Substitutions in a minibinder against a YugN-like family protein

The target was a YugN-like family protein.

Target sequence: MYIENTGVEEVVADLSLLDEIMLKHDLVRAGQWDYERVTYDKKYVIKEGTYYLRVFGFTPDGDVDTRDAIIHLKKPVIGKHYYPHGVEYGEDEHFPEGLVKDCKATLKAVMEDLNQYIQK

Starting minibinder: GNLREYIEEYAKLVKEVIEKFGFDEFKNYLKHLESAKTAEDFELYMWSANMKLGKRMKSYPELREYFEKLREVMRRFEKSQ

All structures and effects on binding described here were predicted by computer, not measured.

1. With N28R, the binder was predicted to hold the target more tightly than the starting design. In helix 2, Asn28 had rested against target His85 and hydrogen-bonded to target Glu88. Arginine kept the histidine contact and met the glutamate with a salt bridge, a charge pairing that plausibly explained the gain. Binder Lys52 also settled against His85. N28R was carried forward.

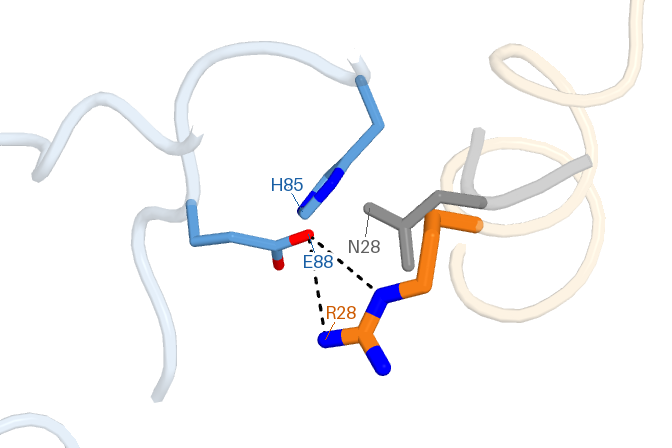
N28R beside target His85 and Glu88, with the old side chain in gray, the new one in orange and target residues in blue. In every panel, a dashed line is a polar contact in that particular model; the text counts only contacts that most of the models share.

2. The next candidate, K52L, was computed to bind more weakly than the best design so far. From helix 3, Lys52 had lain against target His85 and donated a hydrogen bond to the backbone of target Pro84. Leucine, shorter and without a donor in its side chain, made no lasting contact. The site appeared to need both reach and a polar tip, and lysine stayed.

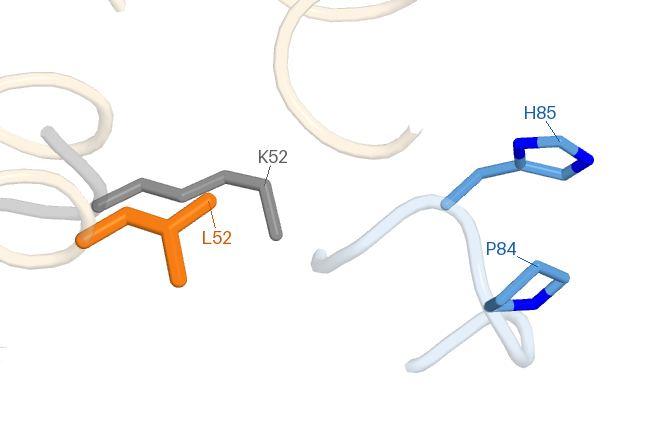
K52L with target Pro84 and His85.

3. N50Q/R71N merited a look, because it was predicted to impair binding. In helix 3, glutamine leaned on target Trp33, which Asn50 had only grazed. In helix 4, Arg71 gave up a salt bridge with target Glu36, and asparagine hydrogen-bonded to target Arg37 instead. The lost charge pair may have outweighed the new contacts, but neither substitution was tested alone. Both were dropped.

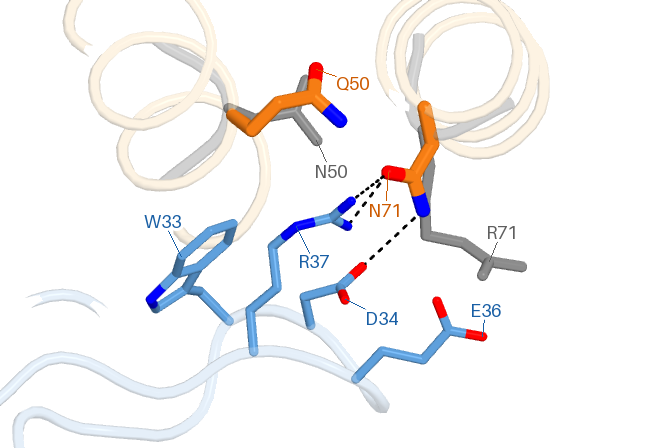
N50Q/R71N with target Trp33, Asp34, Glu36 and Arg37.

4. After E40M, the modelled binder likely bound more loosely. Glu40, in helix 3, had packed against target Tyr2 and Lys75, with a backbone hydrogen bond to the first and a salt bridge to the second. Methionine preserved everything but the bridge and removed a negative charge near target Glu4. The attraction to Lys75 thus seemed worth more than relief from that repulsion, and glutamate remained.

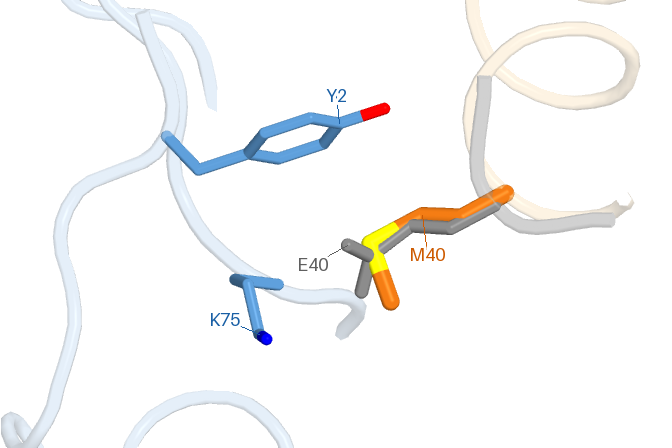
E40M with target Tyr2 and Lys75.

5. With E40S, the predicted hold on the target was looser than in the best design so far. Serine retained the contacts with target Tyr2 but neither touched nor paired with target Lys75, and neighboring binder Asp41 lost its hydrogen bonds to Tyr2. A small polar side chain had fared like a long nonpolar one, again suggesting that the charge mattered. It was not kept.

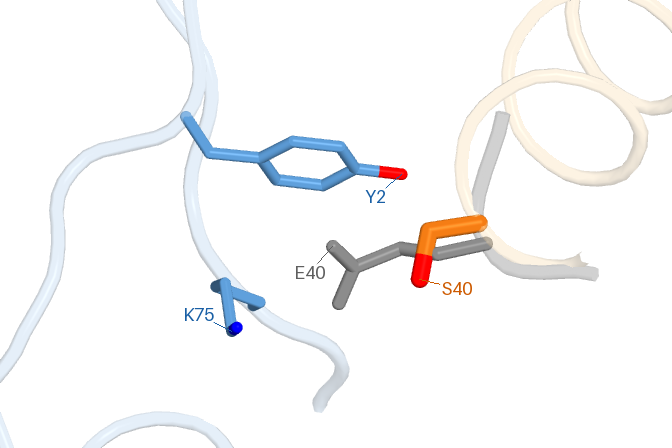
E40S with target Tyr2 and Lys75.

6. Candidate L44K was computed to bind more weakly. Leu44, in helix 3, had sat in a hydrophobic patch formed by target Tyr2, Phe56, Val77 and Tyr89. Lysine reached only the tyrosines, and binder Asp41 again lost its hydrogen bonds to Tyr2. A charged amine is costly to withdraw from water, so the branched, nonpolar leucine was probably the better fit. It was retained.

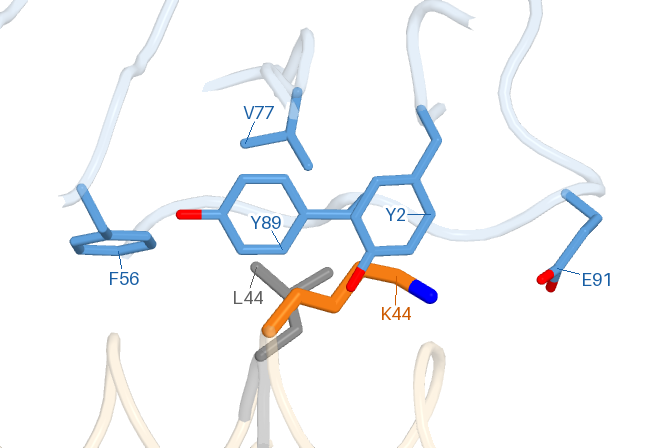
L44K with target Tyr2, Phe56, Val77 and Tyr89.

7. F67Y deserved attention, because it reduced the predicted affinity. Phe67, in helix 4, had rested on target Asp34. Tyrosine replaced that packing with hydrogen bonds to Asp34 and the backbone of target Trp33, while binder Glu40 and Asp41 lost some of their contacts. The local changes did not clearly explain the result, although bonds from a hydroxyl may merely replace those it had with water. Phenylalanine stayed.

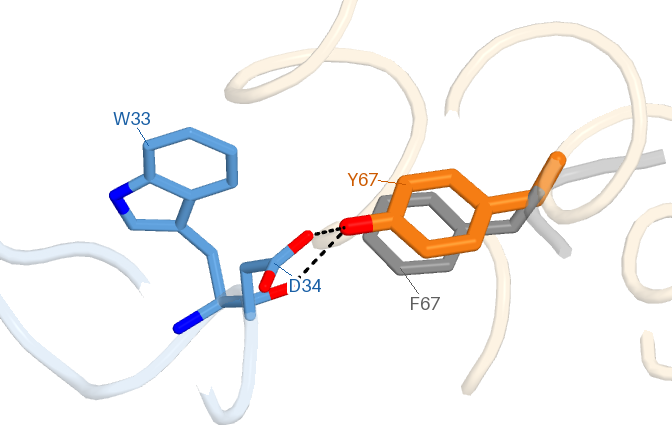
F67Y with target Trp33 and Asp34.

8. After K52P/R71K, the binder was expected to bind far more loosely. Proline abolished the contacts of Lys52 with target Pro84 and His85, while lysine at 71 moved the salt bridge from target Glu36 to Asp34. Binder Tyr29 and Tyr45 also lost hydrogen bonds to the target backbone. Proline lacks the amide hydrogen that a helix relies on and may have distorted helix 3, though its share of the loss was not isolated. The pair was discarded.

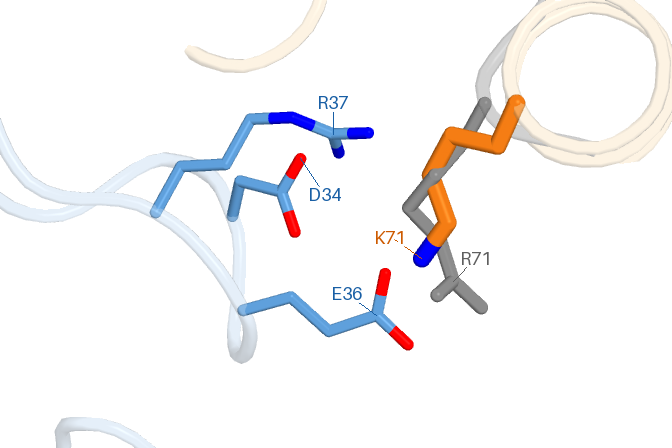
R71K with target Asp34, Glu36 and Arg37.

9. With N50A/M51R, the modelled binder held the target more loosely. Alanine, like Asn50, scarcely reached target Trp33. Met51, also in helix 3, had packed against target Trp33, Thr39 and Arg54, whereas arginine kept only the tryptophan contact and brought a positive charge close to Arg54. Repulsion and poorer packing were plausible causes, but a contribution from alanine could not be excluded. Neither substitution was adopted.

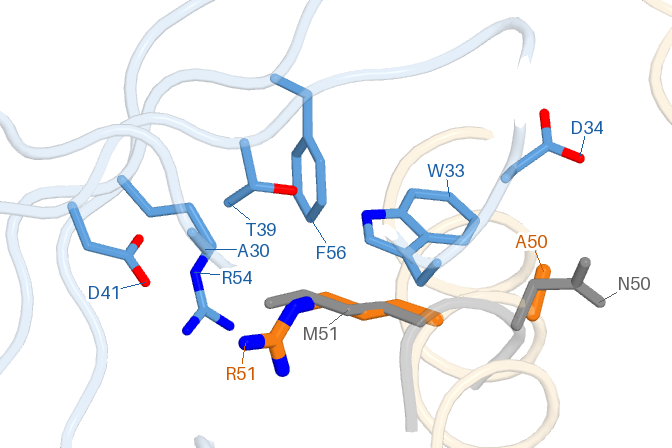
N50A/M51R with target Trp33, Asp34, Thr39 and Arg54.

10. Candidate F67Y/M74N was predicted to bind more weakly than the best design so far. Tyr67 again hydrogen-bonded to target Trp33 and Asp34, this time without losing the packing on Asp34. Further along helix 4, Met74 had lain against target Arg37, which the shorter asparagine hardly reached. Since F67Y had already fared poorly alone, the cost of M74N remained uncertain. Both were set aside.

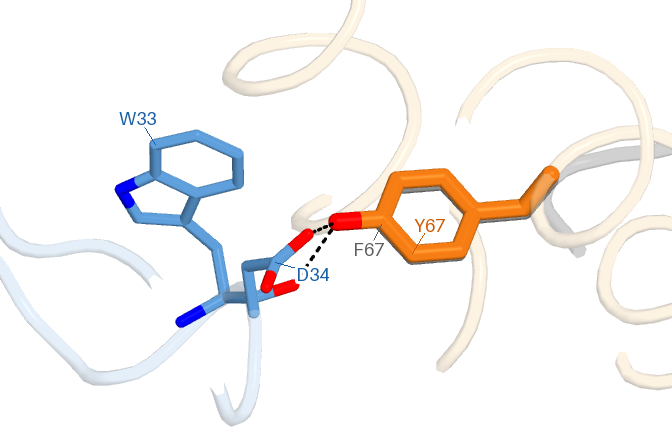
F67Y with target Trp33 and Asp34.

11. E25Q/E40N was of interest, because it was computed to impair binding. In helix 2, glutamine packed against target Pro84 and His85 just as Glu25 had. Asparagine at 40 kept only the backbone hydrogen bond to target Tyr2. Although the substitutions were not separated, every neutral replacement for Glu40 had now lost the bridge to target Lys75 and fared worse, which pointed to that position. The pair was not retained.

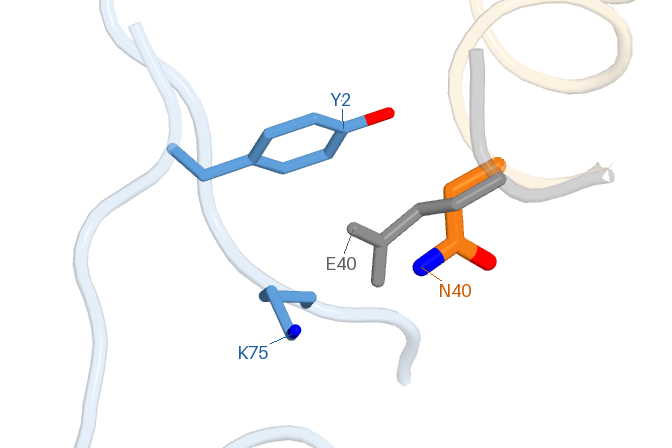
E40N with target Tyr2 and Lys75.

12. After K55F, the binder was predicted to bind more tightly. Lys55, in helix 3, had made no persistent contact with the target. Phenylalanine packed against Gly31 and Trp33 in a target loop. Glycine leaves the backbone accessible and tryptophan offers a broad nonpolar face, so an aromatic ring probably suited the site by covering both. K55F joined N28R in the best design so far.

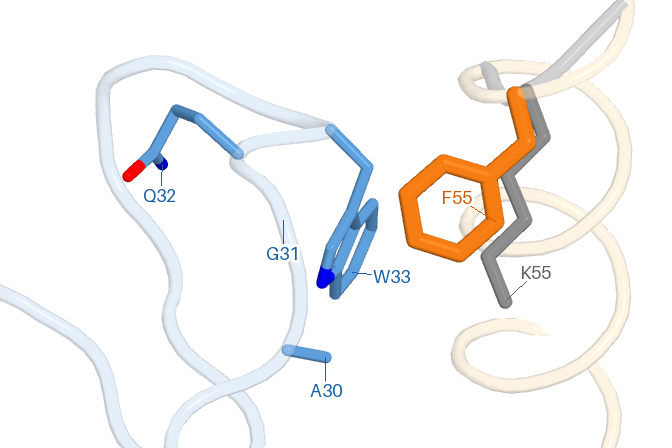
K55F with target Gly31 and Trp33.

13. With Y29K/N50M, the computed hold on the target tightened. In helix 2, lysine preserved the hydrogen bond from Tyr29 to the backbone of target Val87 and added packing and a salt bridge with target Glu88, while binder Arg28 switched to target Glu93. Methionine packed against target Trp33 and Asp34, where asparagine had made only glancing contact with the tryptophan. Either the added charge or the nonpolar packing could have helped, and both substitutions were carried forward.

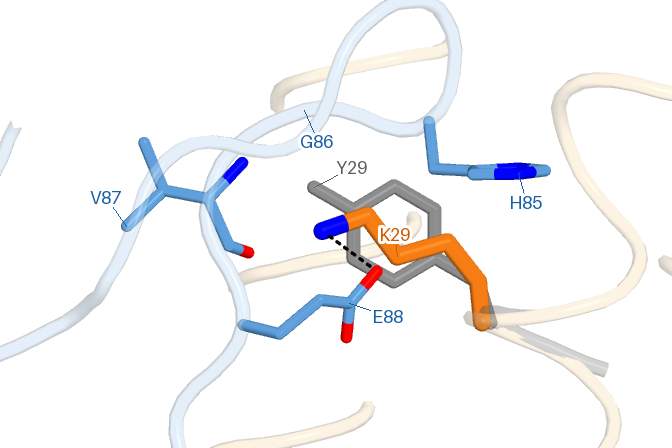
Y29K with target His85, Val87 and Glu88.

14. Candidate E25D/S48D was predicted to bind more strongly than the best design so far. Asp25 kept the contact with target Pro84 but lost a backbone hydrogen bond to target His85. In helix 3, Ser48 had hydrogen-bonded to the backbone of target Val87 and touched target Tyr89; aspartate traded the Val87 bond for one to Tyr89 and formed a salt bridge with target Arg54. Binder Arg28 also regained target Glu88 as Lys29 released it. Pairing with Arg54 was an appealing explanation, though not an isolated one. Both substitutions were kept.

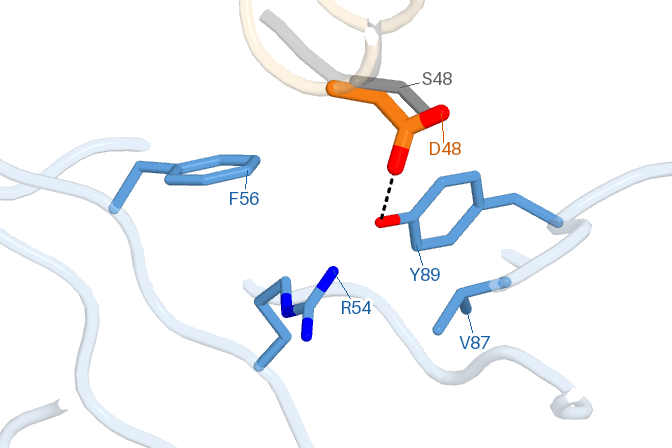
S48D with target Arg54, Val87 and Tyr89.

15. E78A merited a look, because it left predicted binding about the same. Glu78, near the end of helix 4, had formed a salt bridge with target Arg37, and alanine made no lasting contact. Binder Arg71 gained packing against target Glu36, which may have compensated, or the bridge may simply have been worth little. With no clear advantage to alanine, glutamate stayed.

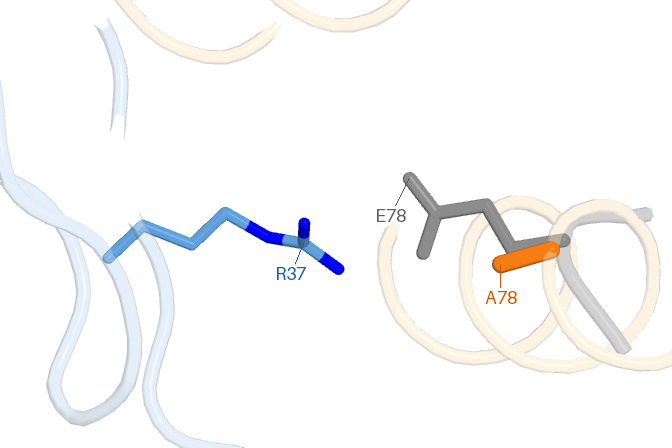
E78A with target Arg37.

16. After G54Y, the binder was expected to bind far more loosely. Gly54, in helix 3, had only brushed target Trp33, whereas tyrosine packed against both Gln32 and Trp33. However, binder Met51 lost contact with target Arg54, and binder Lys52 and Lys58 lost hydrogen bonds to the backbones of target His85 and Gln32, respectively. The bulky ring may have wedged this part of the helix away from the target. Glycine was retained.

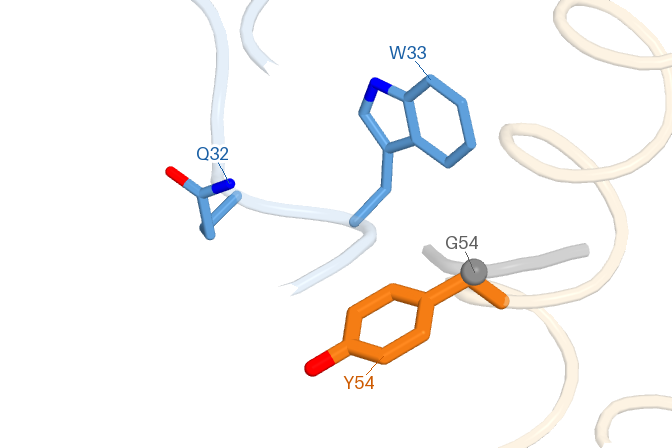
G54Y with target Gln32 and Trp33.

17. With W47M/F55K, the predicted hold on the target loosened. Trp47, in helix 3, had spread across target Trp33, Arg37, Phe56, Gly57, Phe58 and Lys74, of which the slimmer methionine reached only Phe56. Restoring Lys55 removed the packing on target Gly31 and Trp33. That reversal undid an earlier gain, so the cost of W47M itself was unclear, although its contacts suggested that a broad ring was valuable. Neither substitution was kept.

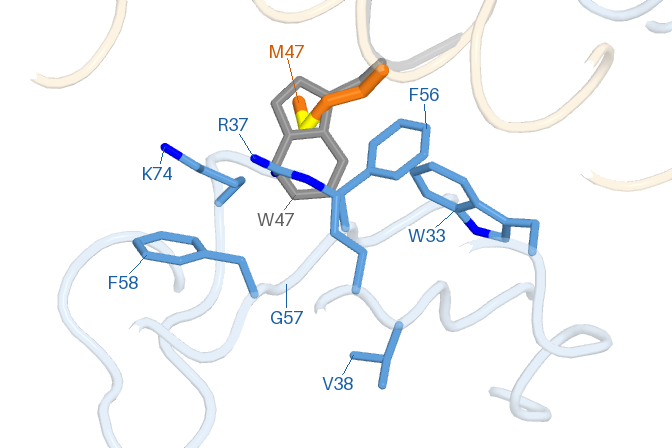
W47M with target Trp33, Arg37, Phe56, Gly57, Phe58 and Lys74.

The best design overall was candidate 14, which differed from the start by E25D/N28R/Y29K/S48D/N50M/K55F. It was predicted to bind far better than the starting design, and its interface was modelled with confidence.

Final sequence: GNLREYIEEYAKLVKEVIEKFGFDDFKRKLKHLESAKTAEDFELYMWDAMMKLGFRMKSYPELREYFEKLREVMRRFEKSQ

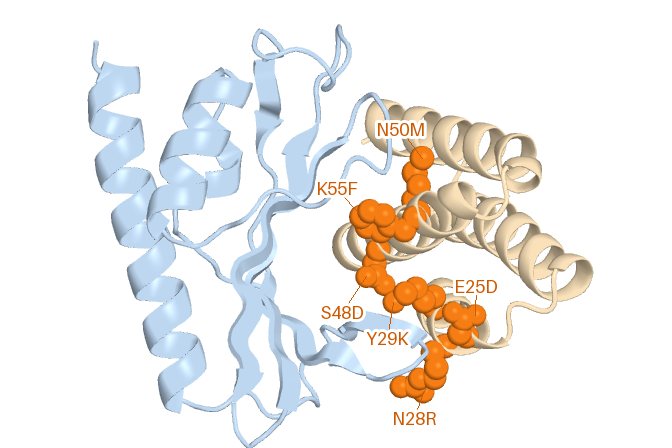
The final complex, with the target in pale blue, the binder in pale orange and side chains that differ from the start as orange spheres.

Taken together, the predictions favored a largely nonpolar face on helix 3. Binder Leu44 occupied the patch around target Tyr2, Val77 and Tyr89, Trp47 covered the strand bearing target Phe56 to Phe58, and Met51 and Phe55 gathered around target Trp33. Met50 joined them, although its benefit was seen only together with Lys29.

Around that face, the predictions favored complementary charges and long hydrogen-bond donors: arginine at binder position 28 for target Glu88, glutamate at 40 for target Lys75, and lysine at 52 for the target backbone at Pro84 and His85. Lysine at 29, facing the backbone of target His85 and Val87, and aspartate at 48, facing target Arg54, were supported only as members of pairs. The bridge from binder Glu78 appeared dispensable.

The predictions argued against neutralizing binder position 40, putting a positive charge at 44 or probably 51, adding a hydroxyl to Phe67 and, less certainly, placing proline within helix 3. They also favored leaving position 54 small, since an aromatic ring that improved predicted binding at 55 was very costly just one residue earlier.